Researcher: What surface does this nanobody cover on its target, a putative bacterial pterin-4-alpha-carbinolamine dehydratase?

The target is: MAADLLSVEEIDEALLTLDGWEVVDDSIRRELEFDDFMEAIDFITRIAVYAEEMDHHPEIRNVYNIVSLALTTHDAGGLTQKDFDLALKIDIEA

The starting binder is: DVQLQESGGGLVQAGGSLRLSCAASGSIDSFLEVGWWRQAPGKEREFVARIYLNGRIDLADSVKGRFTISIDSAENTLALQMNRLKPEDTAVYYCFAYLTGPYWGQGTQVTVSS

A model of the two together, with the target as the first chain:
């Protein structure tokens, strides 16, 4: 099945089970703070593995020990289950 | 398809203890996340406790020091030990698991009387 946009209710339910994510426009976003730059880069490397396995990639911004992430499904024009699946895998590594 | 069934709810006096159990139809050790959420009348469902696949445990601030979450691999169950219960803990408690998607149990009522 092609990925379908989640309803507002589905998005709200999915957010209940995640840690630290919030809806901003048609994306979910999370900011993480690490002890130092190397810890931040290590985290990015670990989540990159999931992104490649899923063929679904986050927007990643890194400034020193801060990593900011955004997830959306461009082909669908908003949030799908893929965004929340990846968000959970990211939470595991956080 | 995963099915989850909670048990162990009931009526208990403040200061008492209850142990909730959640039986899963799939191997509980393979889930990315398992945990407990609760919903009190007129409130949104809120996080209580979770275990991630890598073994990391998170607890809500309101239950830290009182509740303990664990997996019994032999029985293939998720448990929530609830000690020093307060009336504010009164809610329907839902078992949650994530494998290839989210799965919720039907809920079990916990009522703490003063």

Modeller: A mostly helical patch formed by target residues E13 to D19 and Q81 to I92, where L16, L88 and I92 offer hydrophobic surface among charged and polar neighbours. Numbering is sequential along each chain, following no antibody scheme. Every structure and binding outcome here is computed, not measured.

Researcher: Does R50→K make the binder stick better?

Modeller: No, predicted binding is far worse. In CDR2, R50 hydrogen-bonds to the backbone of target T17; with lysine, no reliable complex emerges. Arginine's reach and broad tip probably matter.

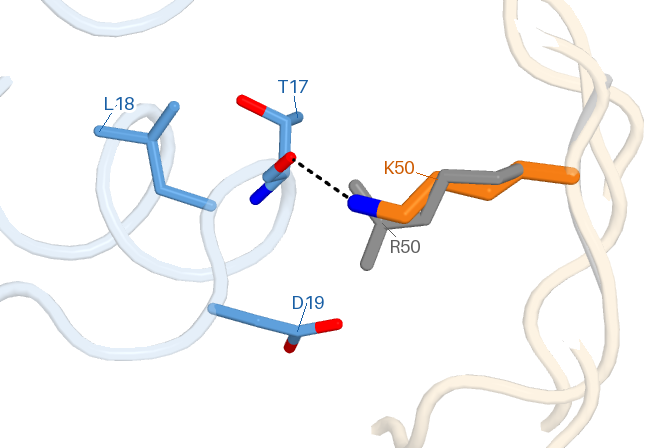
R50→K near target T17 and D19, with the old side chain gray, the new one orange and target residues blue. These views use one predicted model apiece and draw its polar contacts as dashes; the text follows the consensus of the predictions, so the two can differ.

Researcher: Would Y52→M be worth keeping?

Modeller: No, predicted binding declines sharply. This CDR2 tyrosine lies against target L88, D91 and I92, and the variant has no dependable placement. A flexible chain may substitute poorly for a flat ring.

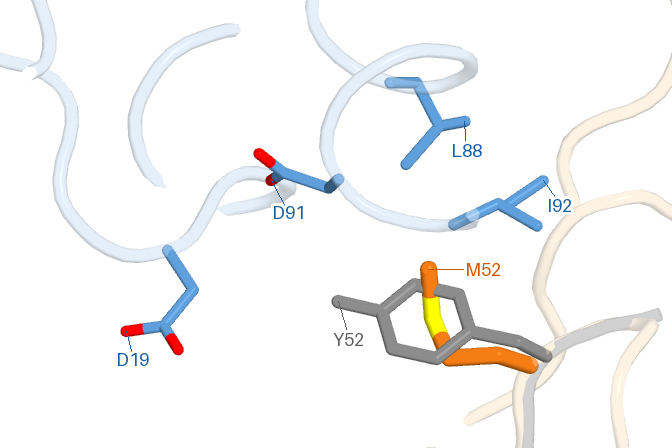
Y52→M beside target L88, D91 and I92.

Researcher: Does Y52→H + N54→R + D58→P + Y98→A bind less well than the running best?

Modeller: Yes, far less well in the prediction, with no clear docking. The original N54 hydrogen-bonds to target I92's backbone, and Y98 to target Q81 and D85, but no single replacement can be blamed.

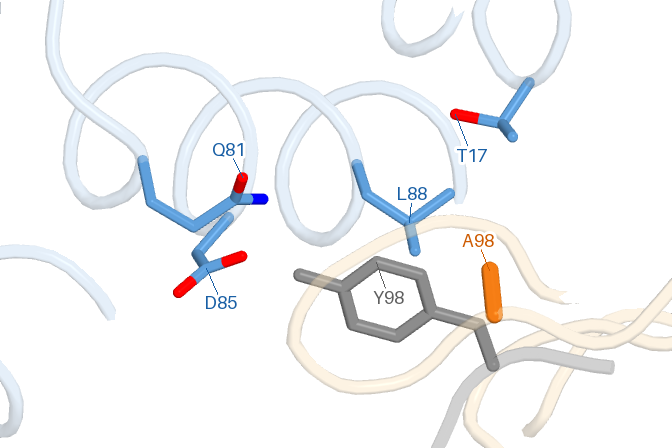
Y98→A beside target Q81, D85 and L88.

Researcher: Is the effect of R56→W on affinity positive, negative or null?

Modeller: Strongly negative, as modelled. R56 in CDR2 donates a hydrogen bond to target D91's backbone. Rigid tryptophan presumably cannot reproduce it, though the variant's placement is uncertain.

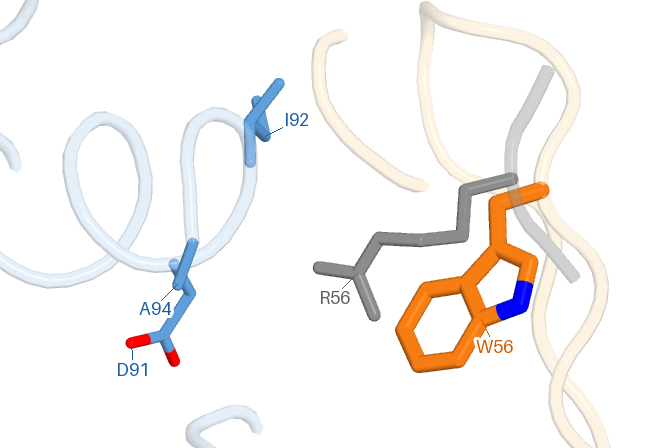
R56→W near target D91, I92 and A94.

Researcher: Does Y98→L tighten binding?

Modeller: No, it is predicted to weaken it greatly, leaving no trustworthy pose. Y98 in CDR3 rests on target D85 and L88 while hydrogen-bonding to Q81 and D85. Leucine's side chain cannot make those bonds.

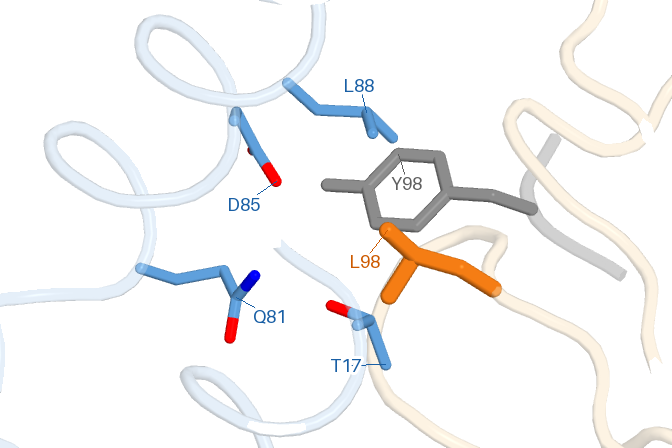
Y98→L with target Q81, D85 and L88.

Researcher: Would Y98→T be worth adopting?

Modeller: No, expected binding falls steeply, and docking is again unresolved. Threonine has a hydroxyl, but is probably too short to reach target Q81 and D85.

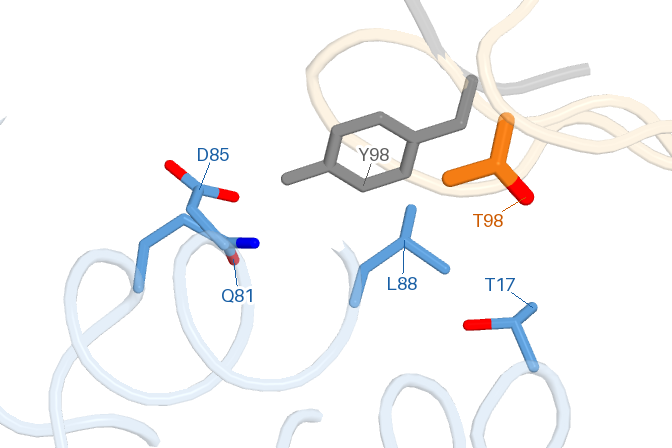
Y98→T with target Q81, D85 and L88.

Researcher: Is Y52→I a weaker binder than the running best?

Modeller: Yes, much weaker by prediction, without a settled pose. Hydrophobicity alone apparently cannot replace the ring's fit against target L88, D91 and I92.

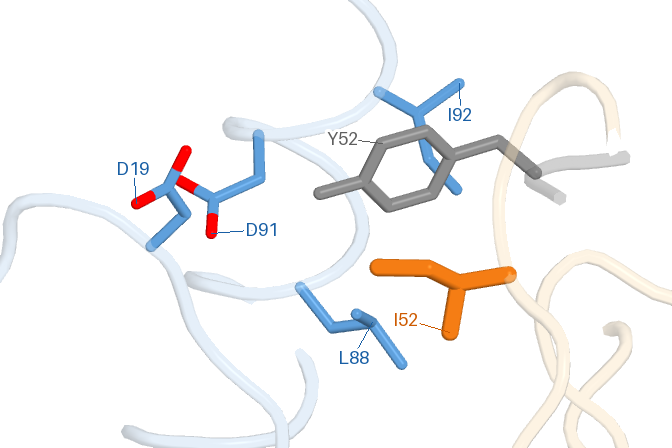
Y52→I near target L88, D91 and I92.

Researcher: Which way, if any, does Y52→W move affinity?

Modeller: Downward in the prediction, though less than methionine or isoleucine. Tryptophan keeps the contacts with target L88, D91 and I92, suggesting that a ring helps. Those contacts don't explain why tyrosine does better.

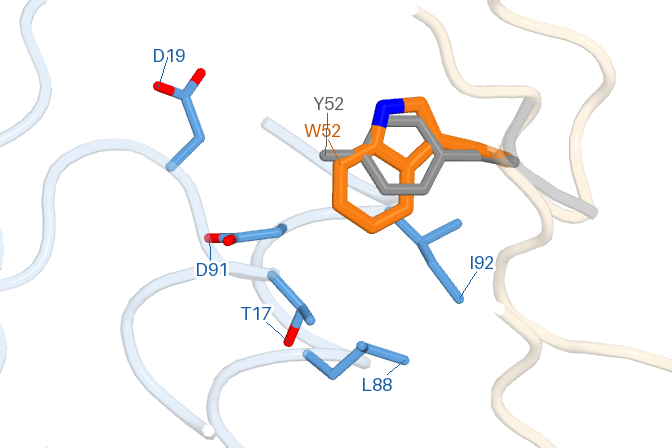
Y52→W near target L88, D91 and I92.

Researcher: Does L32→I + R50→S + R56→F + F96→P improve the grip?

Modeller: No, computed binding is far worse, with no credible complex. Both arginines that bond to the target backbone are gone. Packing of binder L32 on target L88, K89 and I92, and of binder F96 on target T17, may suffer too.

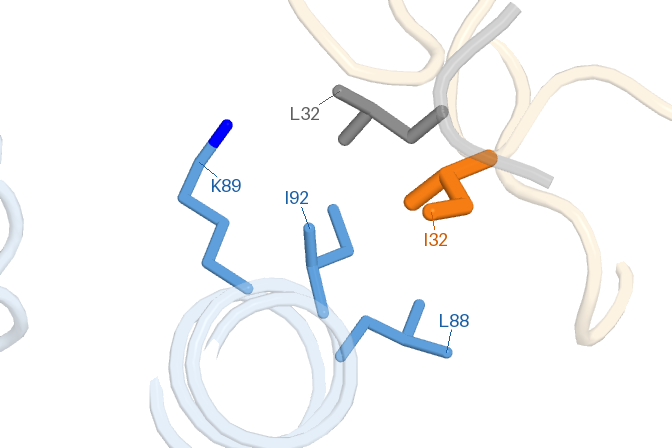
L32→I beside target L88, K89 and I92.

Researcher: Would Y52→V + R56→F + D58→S + F96→M be worth retaining?

Modeller: No, predicted binding drops heavily and the pose is unreliable. Removing binder D58's charge near target D19 could ease repulsion, but any benefit seems outweighed, perhaps by losing binder Y52's ring and R56's hydrogen bond.

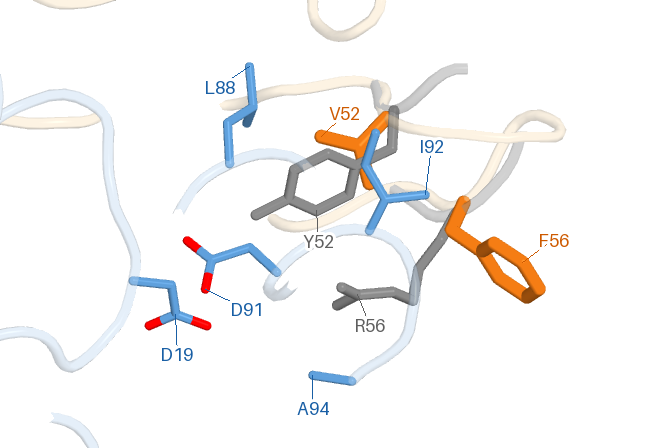
Y52→V + R56→F, laid onto the earlier design's pose, near target L88, D91 and I92.

Researcher: Does E33→M bind less well than the running best, still the starting design?

Modeller: No, it is predicted to bind better, and becomes the running best. Both side chains at this CDR1 position touch target L88, and uncharged methionine likely suits that leucine better. Binder Y52 meanwhile loses its contact with target L88.

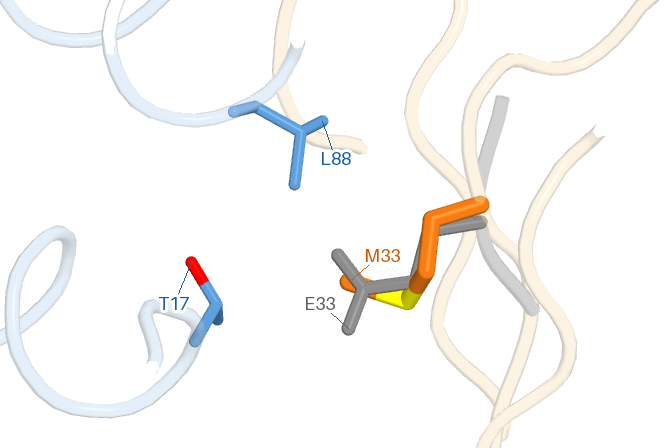
E33→M beside target T17 and L88.

Researcher: Is D29→F + Y52→F + L53→S + T100→S positive, negative or null for affinity?

Modeller: Very negative, as computed. Without the hydroxyl, binder F52 touches target I92 but no longer D91. The other three positions make little or no contact before or after, yet this round cannot single out a cause.

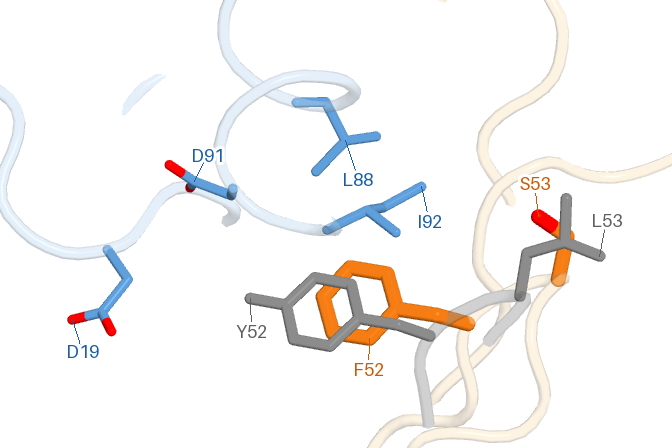
Y52→F + L53→S near target L88, D91 and I92.

Researcher: Does L32→D + L53→I + L99→E + T100→S help the binder stick?

Modeller: Yes, predicted binding improves, and all four join M33 in the running best. In CDR1, D32 gives up target L88, keeps K89 and I92, and forms a salt bridge with K89. Binder I53 settles against target I92, which leucine only grazes. Binder position 99 still has no steady contact, and 100 still just brushes target D85. The bridge and added packing are plausible contributors, neither tested alone.

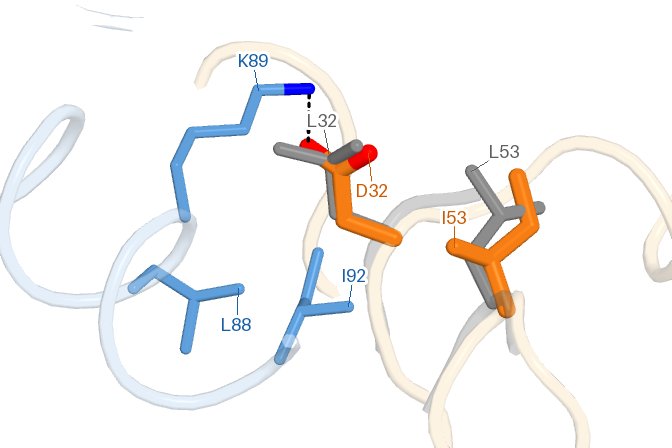
L32→D + L53→I beside target L88, K89 and I92.

Researcher: Would D32→W + Y52→W + R56→S + D58→R be worth keeping?

Modeller: No, modelled binding declines greatly. Binder R58 gains a salt bridge with target D19, both tryptophans reach target L88, and W32 also meets the target's Y50. But the bridge to target K89 disappears, as do hydrogen bonds to target Q81, D91 and I92, and binder I53's packing. The added bulk may unseat the surrounding contacts.

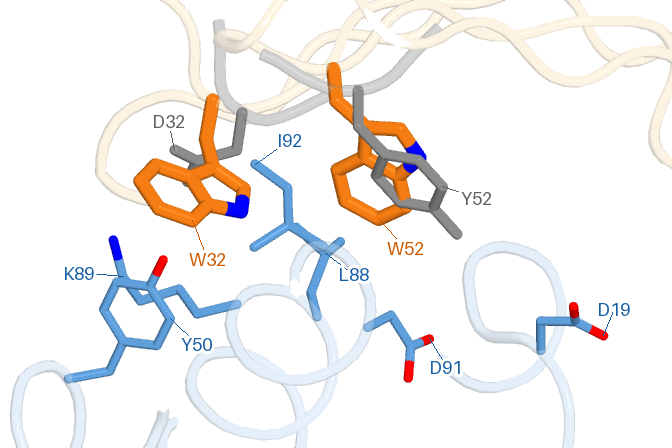
D32→W + Y52→W among target Y50, L88, K89, D91 and I92.

Researcher: Does D32→W + R50→K + Y52→T + Y98→L bind less well than the running best?

Modeller: Yes, far less well by prediction, with no convincing arrangement. It removes the acid paired with target K89 and includes R50→K and Y98→L, each damaging alone in earlier rounds.

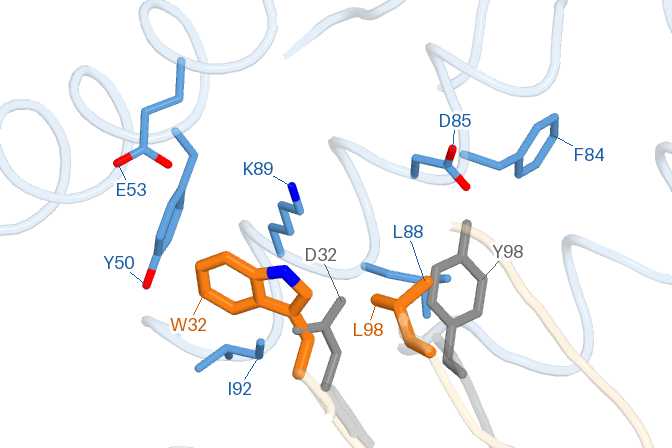
D32→W + Y98→L near target D85, L88, K89 and I92.

Researcher: Is M33→R a gain, a loss or neutral?

Modeller: A large predicted loss. Methionine lies against target L88, while the arginine variant cannot be placed reliably. Since glutamate also trails methionine, this spot seems to disfavor either charge.

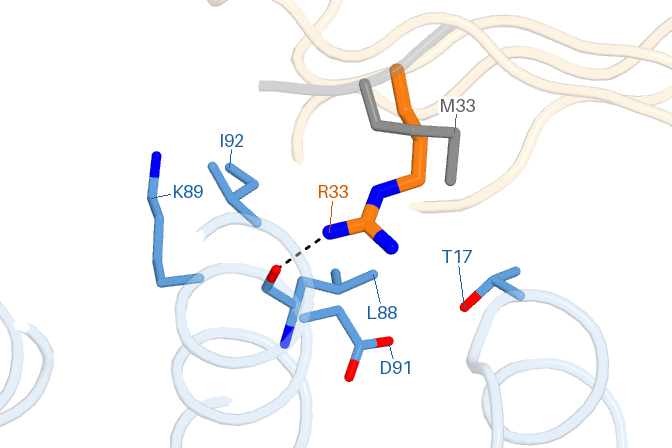
M33→R near target T17, L88 and K89.

Researcher: Does F96→V strengthen binding?

Modeller: Yes, predicted binding improves, making this the running best. In CDR3, phenylalanine presses on target T17, whereas valine hardly reaches it. Binder M33 shifts from target L88 to T17, which binder W104 leaves. Binder R45 gains a salt bridge with target E13, and binder Y98 a hydrogen bond to target F84's backbone. The smaller side chain may let the interface reseat.

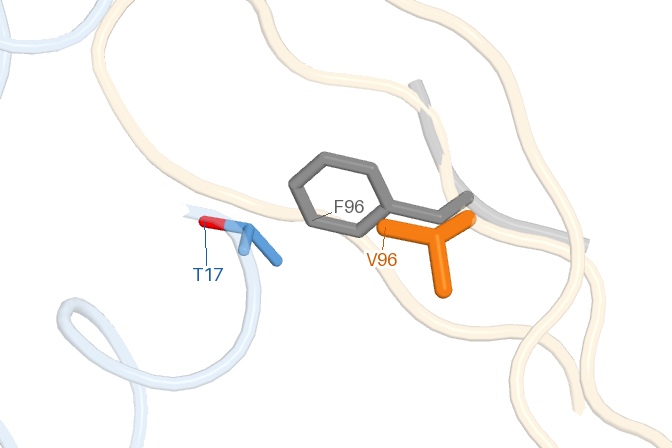
F96→V beside target T17.

Researcher: Which design is best overall?

Modeller: The one carrying L32→D + E33→M + L53→I + F96→V + L99→E + T100→S. It is predicted to bind far better than the start, with a confidently modelled interface.

Its sequence is: DVQLQESGGGLVQAGGSLRLSCAASGSIDSFDMVGWWRQAPGKEREFVARIYINGRIDLADSVKGRFTISIDSAENTLALQMNRLKPEDTAVYYCVAYESGPYWGQGTQVTVSS

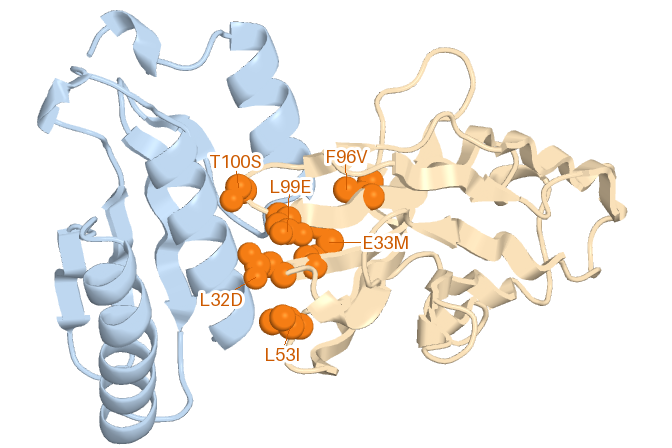
The final complex, with the target pale blue, the binder pale orange and side chains that differ from the start as orange spheres.

Researcher: What does this target want from a binder?

Modeller: The predictions favor arginines at binder positions 50 and 56 to reach the target backbone, tyrosine at 52 against target D91 and I92, and tyrosine at 98 to combine packing with hydrogen bonds around target D85. Binder N54 bonds to target I92, while framework W37, R45 and W104, never varied, cover target E13, L16 and T17.

They also favor uncharged methionine at binder position 33 and the smaller valine at 96. Aspartate at 32 facing target K89 and isoleucine at 53 on target I92 are supported only as part of a group. They argue against charge at binder position 33, exchanging those tyrosines or arginines even for similar residues, and adding bulk at the expense of existing hydrogen bonds.